Antibody substitutions against a lipoyl-binding domain

The target is a lipoyl-binding domain-containing protein from Bacillota: MEKKLLMPKLRPEMEKAVLCAWLKEVGDEIKSGEPVYEIETDKVVTQVESSYDGVLKSKLYEEGDTVDVLLPVALVEEKQEAV

The starting antibody Fv, numbered sequentially along each chain: VH: EVKLHQSGAELVNPGASVKISCKAPGYTSTIFLMEWVKQRPGHGLEWIGEIVSNTGDINYNEKFKDKATFTADTSSNTAYMQLSSLTSDDSAVYYCAKQALLYWGQGTTVTVSS VL: DIELTQSPSSMYASLGERVTITCKASQDIEKYLNWFQQKPGKSPKTLIYHATRLQDGVPSRFSGSGSGQDYSLIISSLEFEDMGIYYCLQGLSTPSTFGGGTKLELK

Here is the predicted structure of the unmutated complex.
Amino acid sequence: MEKKLLMPKLRPEMEKAVLCAWLKEVGDEIKSGEPVYEIETDKVVTQVESSYDGVLKSKLYEEGDTVDVLLPVALVEEKQEAV
Amino acid sequence: EVKLHQSGAELVNPGASVKISCKAPGYTSTIFLMEWVKQRPGHGLEWIGEIVSNTGDINYNEKFKDKATFTADTSSNTAYMQLSSLTSDDSAVYYCAKQALLYWGQGTTVTVSS
Amino acid sequence: DIELTQSPSSMYASLGERVTITCKASQDIEKYLNWFQQKPGKSPKTLIYHATRLQDGVPSRFSGSGSGQDYSLIISSLEFEDMGIYYCLQGLSTPSTFGGGTKLELK
Repeated sequence: MEKKLLMPKLRPEMEKAVLCAWLKEVGDEIKSGEPVYEIETDKVVTQVESSYDGVLKSKLYEEGDTVDVLLPVALVEEKQEAV
Repeated sequence: EVKLHQSGAELVNPGASVKISCKAPGYTSTIFLMEWVKQRPGHGLEWIGEIVSNTGDINYNEKFKDKATFTADTSSNTAYMQLSSLTSDDSAVYYCAKQALLYWGQGTTVTVSS
Repeated sequence: DIELTQSPSSMYASLGERVTITCKASQDIEKYLNWFQQKPGKSPKTLIYHATRLQDGVPSRFSGSGSGQDYSLIISSLEFEDMGIYYCLQGLSTPSTFGGGTKLELK
């Protein structure tokens, strides 16, 4: 099952953020709560955690790209099995 | 507002193939997720599948995996869907849509002659 | 596959009326739900994404609500230009799936 990680809306006035770093590579295993990428707003770099256990399948933006909030940033192949 | 531009209408013979193009504006990201949707006259909407432009990763709806083939050209910001072995059931309007169906193309009508 | 059930399949409404269209998912879709309007001969237009977020350029009389399996599109005061077919779509898992549509006609 494939799930989409979104650009978070961290504050009510936030409209976009810069994707400043990927912390995972395509094919990496991801646990729920694990950081996958970093975003930058005007003053703060924040790590974005996965809501899903799975494998990073696709990166939808490059480092340095500006992305509107709540648009898809990554595709994760979700795993439901206990490890 | 992001606008997607699809190739024009197609009138084709049964058994032929058709390739539909969908171009995103050149000022957007070089990576895009493009999704394809079918609408038959008087019917609802069906999701055909999606492609990630730079990796070529594809998810087909199982119903269309033997019908549709996706490709993408990141240098031109263009995605393509080829429909093969056309029958009258393939006569429909086909849409491309970007970013989780947030931005839609104008549609491409495919008519398979009898 | 996640099924979406829209209600009603069609309806008549008067200008200025509050209109509510519902979409029920077969499982929790975590607010990964979009609403679209389609007018005759036109491509779908996104009204609402992520269950509640209004797309740029969409009039404020449109709103979305819901979570889990139960979602609604609301038109606070119907206008003539709002006639058409409305669809919901879940984008949580592949294959993405659409509701059957709701045809909105003037009474």

All structures and binding outcomes here are computed predictions, with no affinity measurements behind them.

What does VH V52I with VL E30N do? These positions lie in CDR-H2 and CDR-L1. Their original contacts are unknown, because the starting antibody, the first baseline, cannot be placed reliably on the target.

Prediction: The design ranks worse and is dropped. Its placement is also uncertain, so no contacts explain the result.

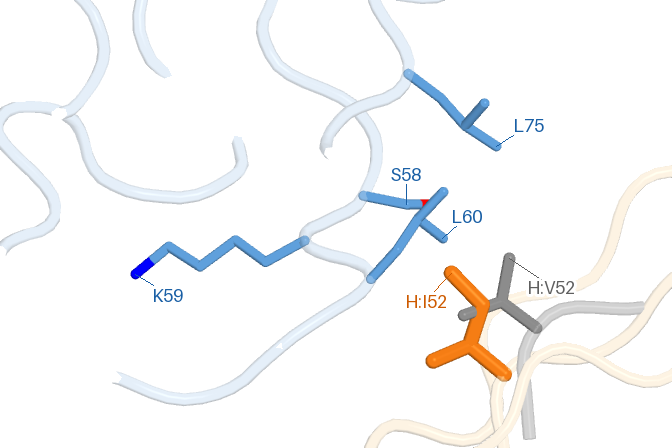
VH V52I is shown near target Ser58, Lys59, Leu60 and Leu75, with the old side chain gray, the new one orange and the target residues blue. Each close-up shows one of several predicted models, with close polar atoms joined by dashes; some don't hold up in repeat predictions, and the text doesn't count them.

How does VL G91E fare? Glycine at this CDR-L3 position has no side chain and no reliably modelled partner.

Prediction: Predicted binding is stronger, and this becomes the baseline. VL Glu91 forms a salt bridge with target Lys4, a charge pair that probably helps settle the antibody in one orientation.

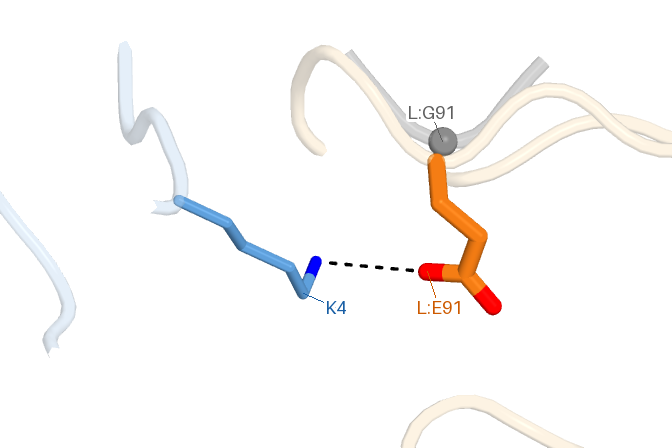
VL G91E is shown with target Lys4.

What follows from VH V52I with VL E91G? In the baseline, VH Val52 rests against target Leu60, and VL Glu91 pairs with target Lys4.

Prediction: The design ranks far worse and has no dependable placement. Losing the salt bridge is the likely cause, though the larger isoleucine may contribute.

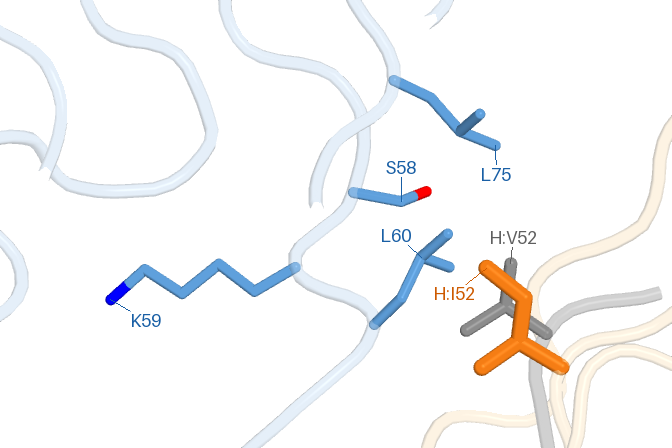
VH V52I is shown with target Ser58, Lys59, Leu60 and Leu75.

What happens with VH E50W/T55E in CDR-H2? VH Glu50 sits near target Glu2, another negative charge, while VH Thr55 only grazes target Ser58.

Prediction: The modelled interaction gets much stronger, and both substitutions are kept. VH Trp50 lies against target Glu2, Lys4 and Leu75, and VH Glu55 hydrogen-bonds to target Ser58. VH Glu35 gains a salt bridge to target Lys4, and VL Thr94 a hydrogen bond to the target Glu2 backbone. Meanwhile, VH Asp57 loses its bond to target Ser58 and nears Glu2, and VL His50 leaves target Leu6. Replacing a repelling charge with a broad aromatic surface plausibly helps, but neither substitution is tested alone.

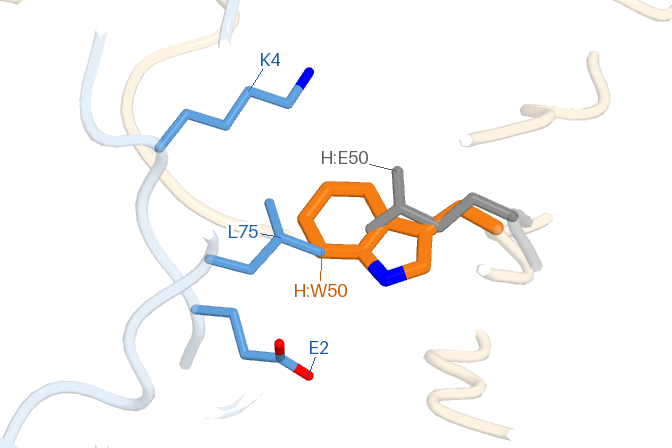
VH E50W is shown with target Glu2, Lys4 and Leu75.

How does VH I31D with VL Y32A/R53S compare? VH Ile31 in CDR-H1 contacts target Leu60. VL Tyr32 in CDR-L1 rests on target Lys4 and Leu6, hydrogen-bonding to the Lys4 backbone and to Tyr52. VL Arg53 in CDR-L2 meets target Val69 and Leu70, near the similarly charged Lys9.

Prediction: The combination is predicted to be very damaging. VH Asp31 and VL Ser53 only skim the target, VL Ala32 makes no lasting contact, and VL Tyr49 loses target Leu71. Reduced packing against hydrophobic residues probably matters, although no single substitution can be blamed.

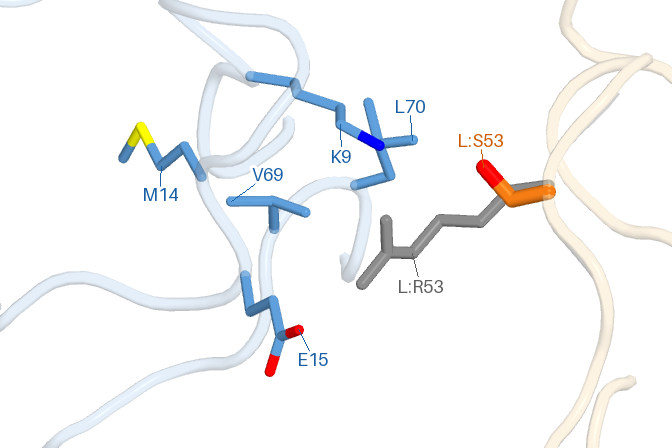
VL R53S is shown with target Lys9, Glu15, Val69 and Leu70.

What does VH D57N change? This CDR-H2 aspartate leans on target Lys57, with its negative charge close to target Glu2.

Prediction: It ranks about the same, and the baseline stays. VH Asn57 removes the charge and hydrogen-bonds to target Glu2 and Ser58. These contacts look favorable and do not explain the lack of gain.

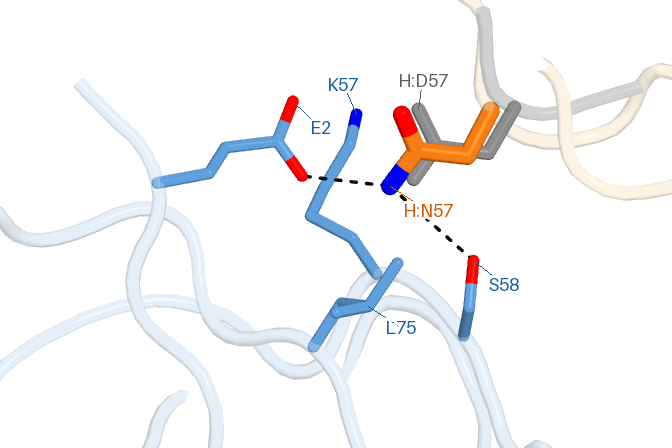
VH D57N is shown with target Glu2, Lys57, Ser58 and Leu75.

What about VH I31Y/D57E? VH Ile31 contacts target Leu60, and VH Asp57 lies against target Lys57 near Glu2.

Prediction: By the model, this design is far less likely to bind, and its position becomes uncertain. One or both larger side chains may fit poorly, but there are no reliable contacts to check.

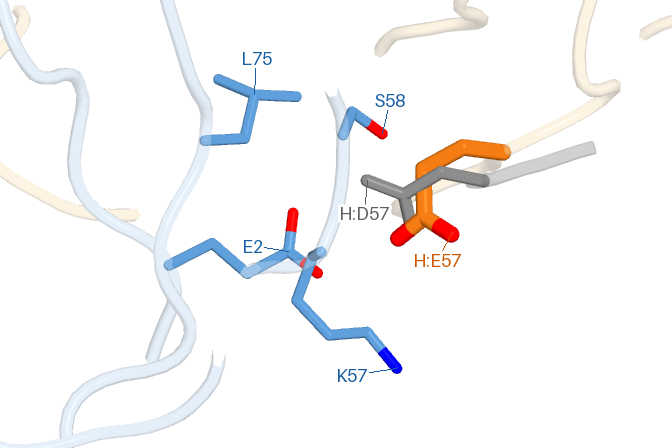
VH D57E is shown with target Glu2, Lys57, Ser58 and Leu75.

How does the charge reversal VL E30R fare? VL Glu30 hydrogen-bonds to target Tyr52.

Prediction: Predicted binding is much weaker. VL Arg30 merely brushes target Ser51 and Tyr52, and VL Tyr32, Arg53 and Leu92 lose their packing against target Lys4, Val69 and Lys3, respectively. Glutamate can accept a hydrogen bond from the tyrosine hydroxyl, as arginine's side chain cannot, and that bond may steady the surrounding interface.

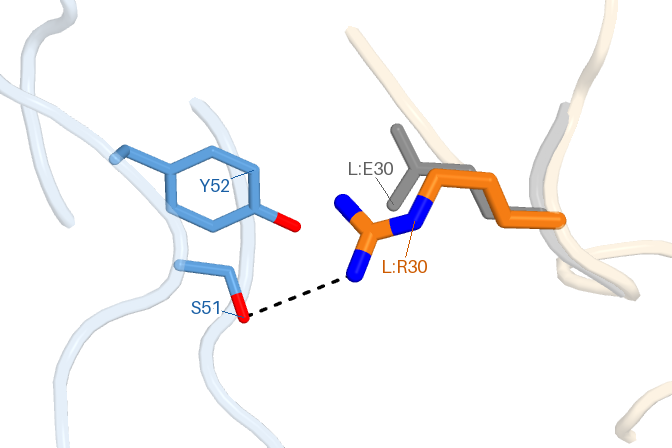
VL E30R is shown with target Ser51 and Tyr52.

What comes of VL Y32W/Y49F? VL Tyr32 rests on target Lys4 and Leu6 and hydrogen-bonds to the Lys4 backbone and Tyr52. The framework residue VL Tyr49 covers target Leu70 and Leu71.

Prediction: The design ranks far worse. Both new rings keep their packing partners, but VL Trp32 makes neither hydrogen bond. VL His50 gains target Leu6, while VL Thr94 stops packing against target Glu2. Losing hydrogen bonds without replacement may be the cost, though the two substitutions are not separated.

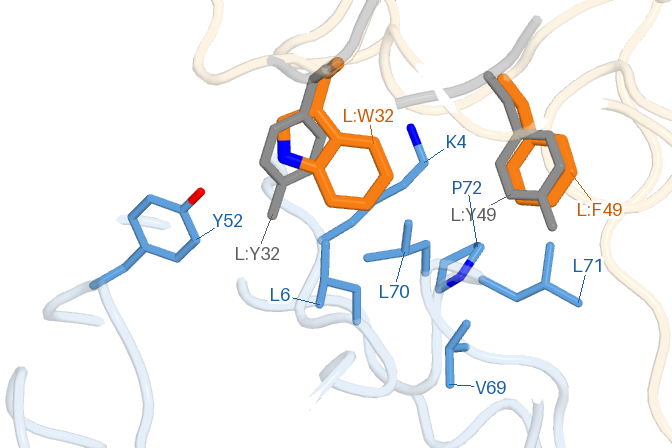
VL Y32W/Y49F is shown with target Lys4, Leu6, Tyr52, Leu70 and Leu71.

What does VH G56S do? This CDR-H2 glycine has no consistent contact with the target.

Prediction: The substitution is predicted to be advantageous and joins the baseline. VH Ser56 hydrogen-bonds to target Ser58, which apparently outweighs VL Tyr49 loosening from target Leu70 and Leu71.

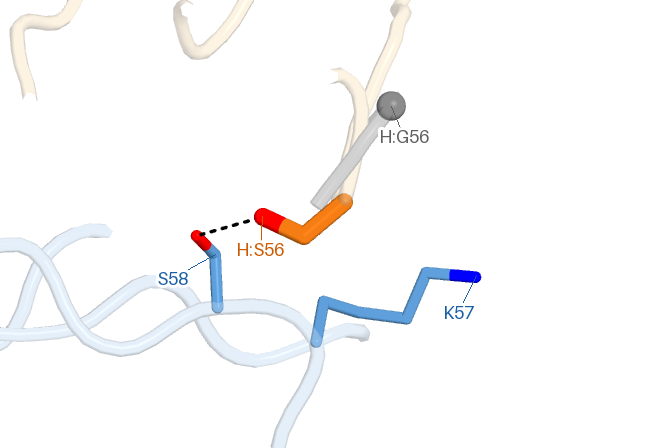
VH G56S is shown with target Lys57 and Ser58.

How does VL Y32Q/Y49W/L92F compare? VL Tyr32 contacts target Lys4 and Leu6 and bonds to the Lys4 backbone. VL Tyr49 now only grazes target Val69, Leu70 and Leu71, and VL Leu92 in CDR-L3 meets target Lys3.

Prediction: The modelled interaction gets stronger, and all three are carried forward. VL Gln32 contacts target Leu6, VL Trp49 covers target Leu70 and Leu71, and VL Phe92 stays against target Lys3. VL Glu91 adds a backbone hydrogen bond to target Lys4. That bond and the restored leucine packing may offset the losses, which include the VH Glu35 salt bridge, VH Leu33 against target Leu60 and VL Ser93 against target Met1. Credit belongs to the set.

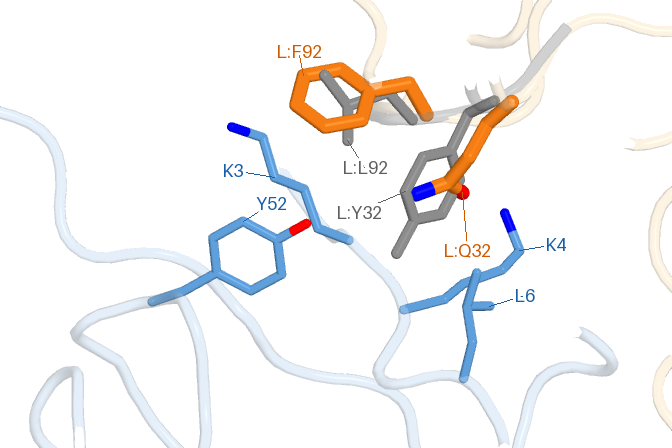
VL Y32Q/L92F is shown with target Lys3, Lys4, Leu6 and Tyr52.

What happens with VL R53M? VL Arg53 now forms a salt bridge with target Glu15, lies near target Lys9 and rests on target Leu70.

Prediction: It is predicted to be tolerated, without gain, and is not kept. VL Met53 retains the contact with target Leu70. Losing an attraction and a repulsion together may roughly cancel out.

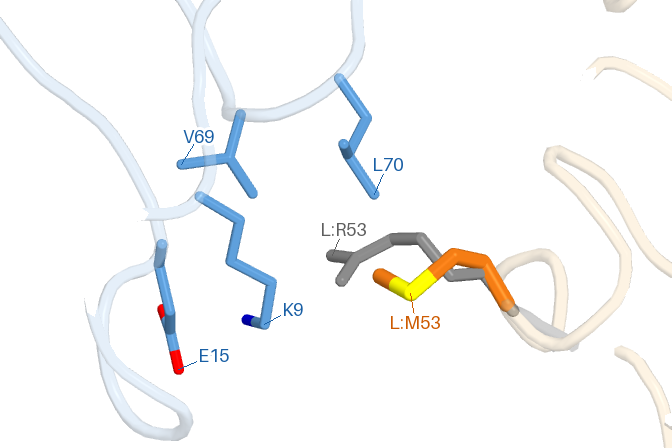
VL R53M is shown with target Lys9, Glu15, Val69 and Leu70.

What follows from VH I31L/D57E with VL T94V? VH Ile31 meets target Leu60, and VH Asp57 meets target Lys57 and Leu75 near Glu2. VL Thr94 in CDR-L3 lies against target Glu2, bonding to its backbone through both backbone and side chain.

Prediction: Predicted binding is much weaker, and no reliable placement remains. Valine lacks threonine's hydroxyl, which could matter, but the earlier design changing these two VH positions also loses its placement with threonine intact.

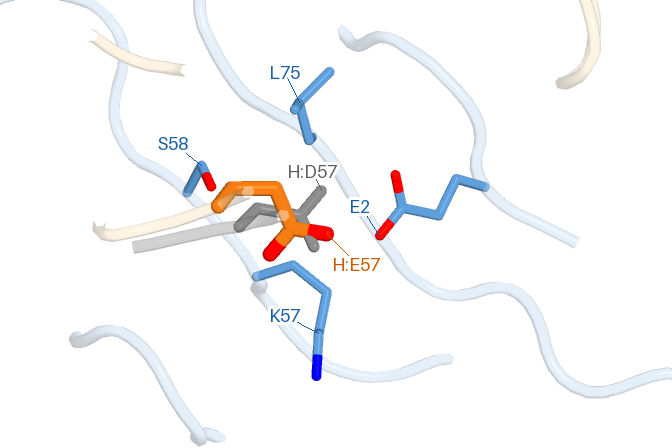
VH D57E is shown with target Glu2, Lys57, Ser58 and Leu75.

What about VH S29K with VL R53M? VH Ser29 in CDR-H1 has no stable target partner, while VL Arg53 contacts target Glu15 and Leu70 near Lys9.

Prediction: The ranking is essentially unchanged, and the baseline stays. VL Met53 again rests on target Leu70. VH Lys29 finds no lasting contact, which probably explains why adding it matters little.

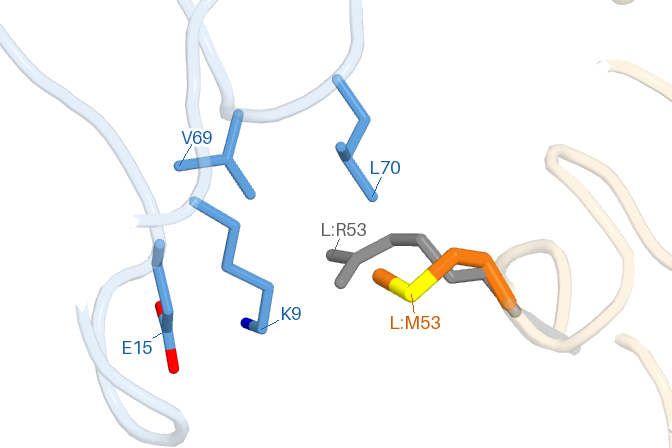
VL R53M is shown with target Lys9, Glu15, Val69 and Leu70.

How does VH I31V/L102F with VL S93Q fare? VH Ile31 contacts target Leu60, VH Leu102 in CDR-H3 skims target Leu71, and VL Ser93 in CDR-L3 meets target Lys3.

Prediction: This design is less likely to bind, by the model. VH Phe102 settles against target Leu71 and VL Gln93 against target Met1 and Lys3. However, VH Val31 only brushes target Lys59 and Leu60, and VL Glu91 loses its backbone bond to target Lys4. Those losses may outweigh the added packing.

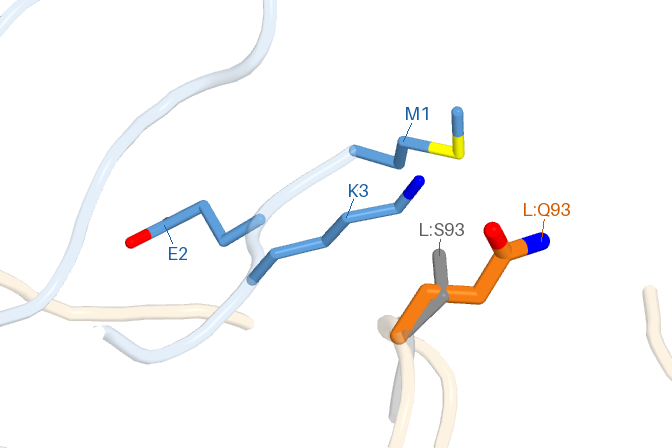
VL S93Q is shown with target Met1, Glu2 and Lys3.

The best design carries VH E50W/T55E/G56S and VL Y32Q/Y49W/G91E/L92F. It ranks far better than the start and has a confidently modelled interface. Its sequence is: VH: EVKLHQSGAELVNPGASVKISCKAPGYTSTIFLMEWVKQRPGHGLEWIGWIVSNESDINYNEKFKDKATFTADTSSNTAYMQLSSLTSDDSAVYYCAKQALLYWGQGTTVTVSS VL: DIELTQSPSSMYASLGERVTITCKASQDIEKQLNWFQQKPGKSPKTLIWHATRLQDGVPSRFSGSGSGQDYSLIISSLEFEDMGIYYCLQEFSTPSTFGGGTKLELK

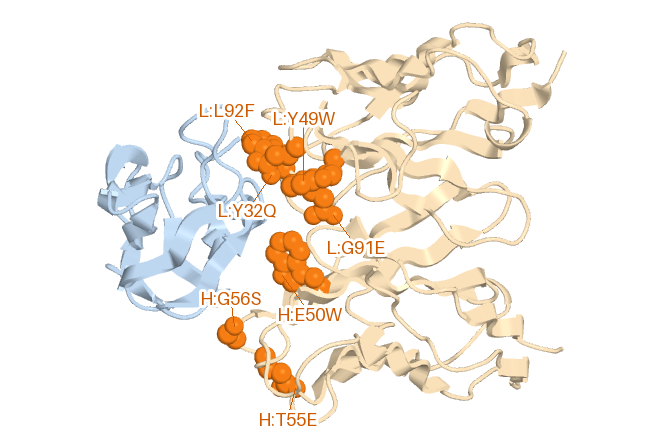
The whole final complex is shown with the target pale blue, the antibody pale orange and the side chains that differ from the start as orange spheres.

For this target, the predictions favor three polar contacts, each supported by a single substitution: VL Glu91 paired with target Lys4, VL Glu30 hydrogen-bonded to target Tyr52, and the small VH Ser56 hydrogen-bonded to target Ser58. They also favor broad aromatic surfaces, though this evidence comes from combined substitutions: VH Trp50 over target Glu2, Lys4 and Leu75, VL Trp49 over target Leu70 and Leu71, and VL Phe92 against target Lys3. The best model keeps hydrophobic VH Ile31 and Val52 on target Leu60, and VL Thr94 bonded to the target Glu2 backbone. At VL position 53, either arginine or methionine serves to reach target Leu70.

The predictions disfavor arginine at VL position 30 and glycine at VL position 91. Every design that replaces VH Ile31, or includes VH V52I or D57E, also ranks worse, although always with other substitutions present, so these are changes to treat with caution.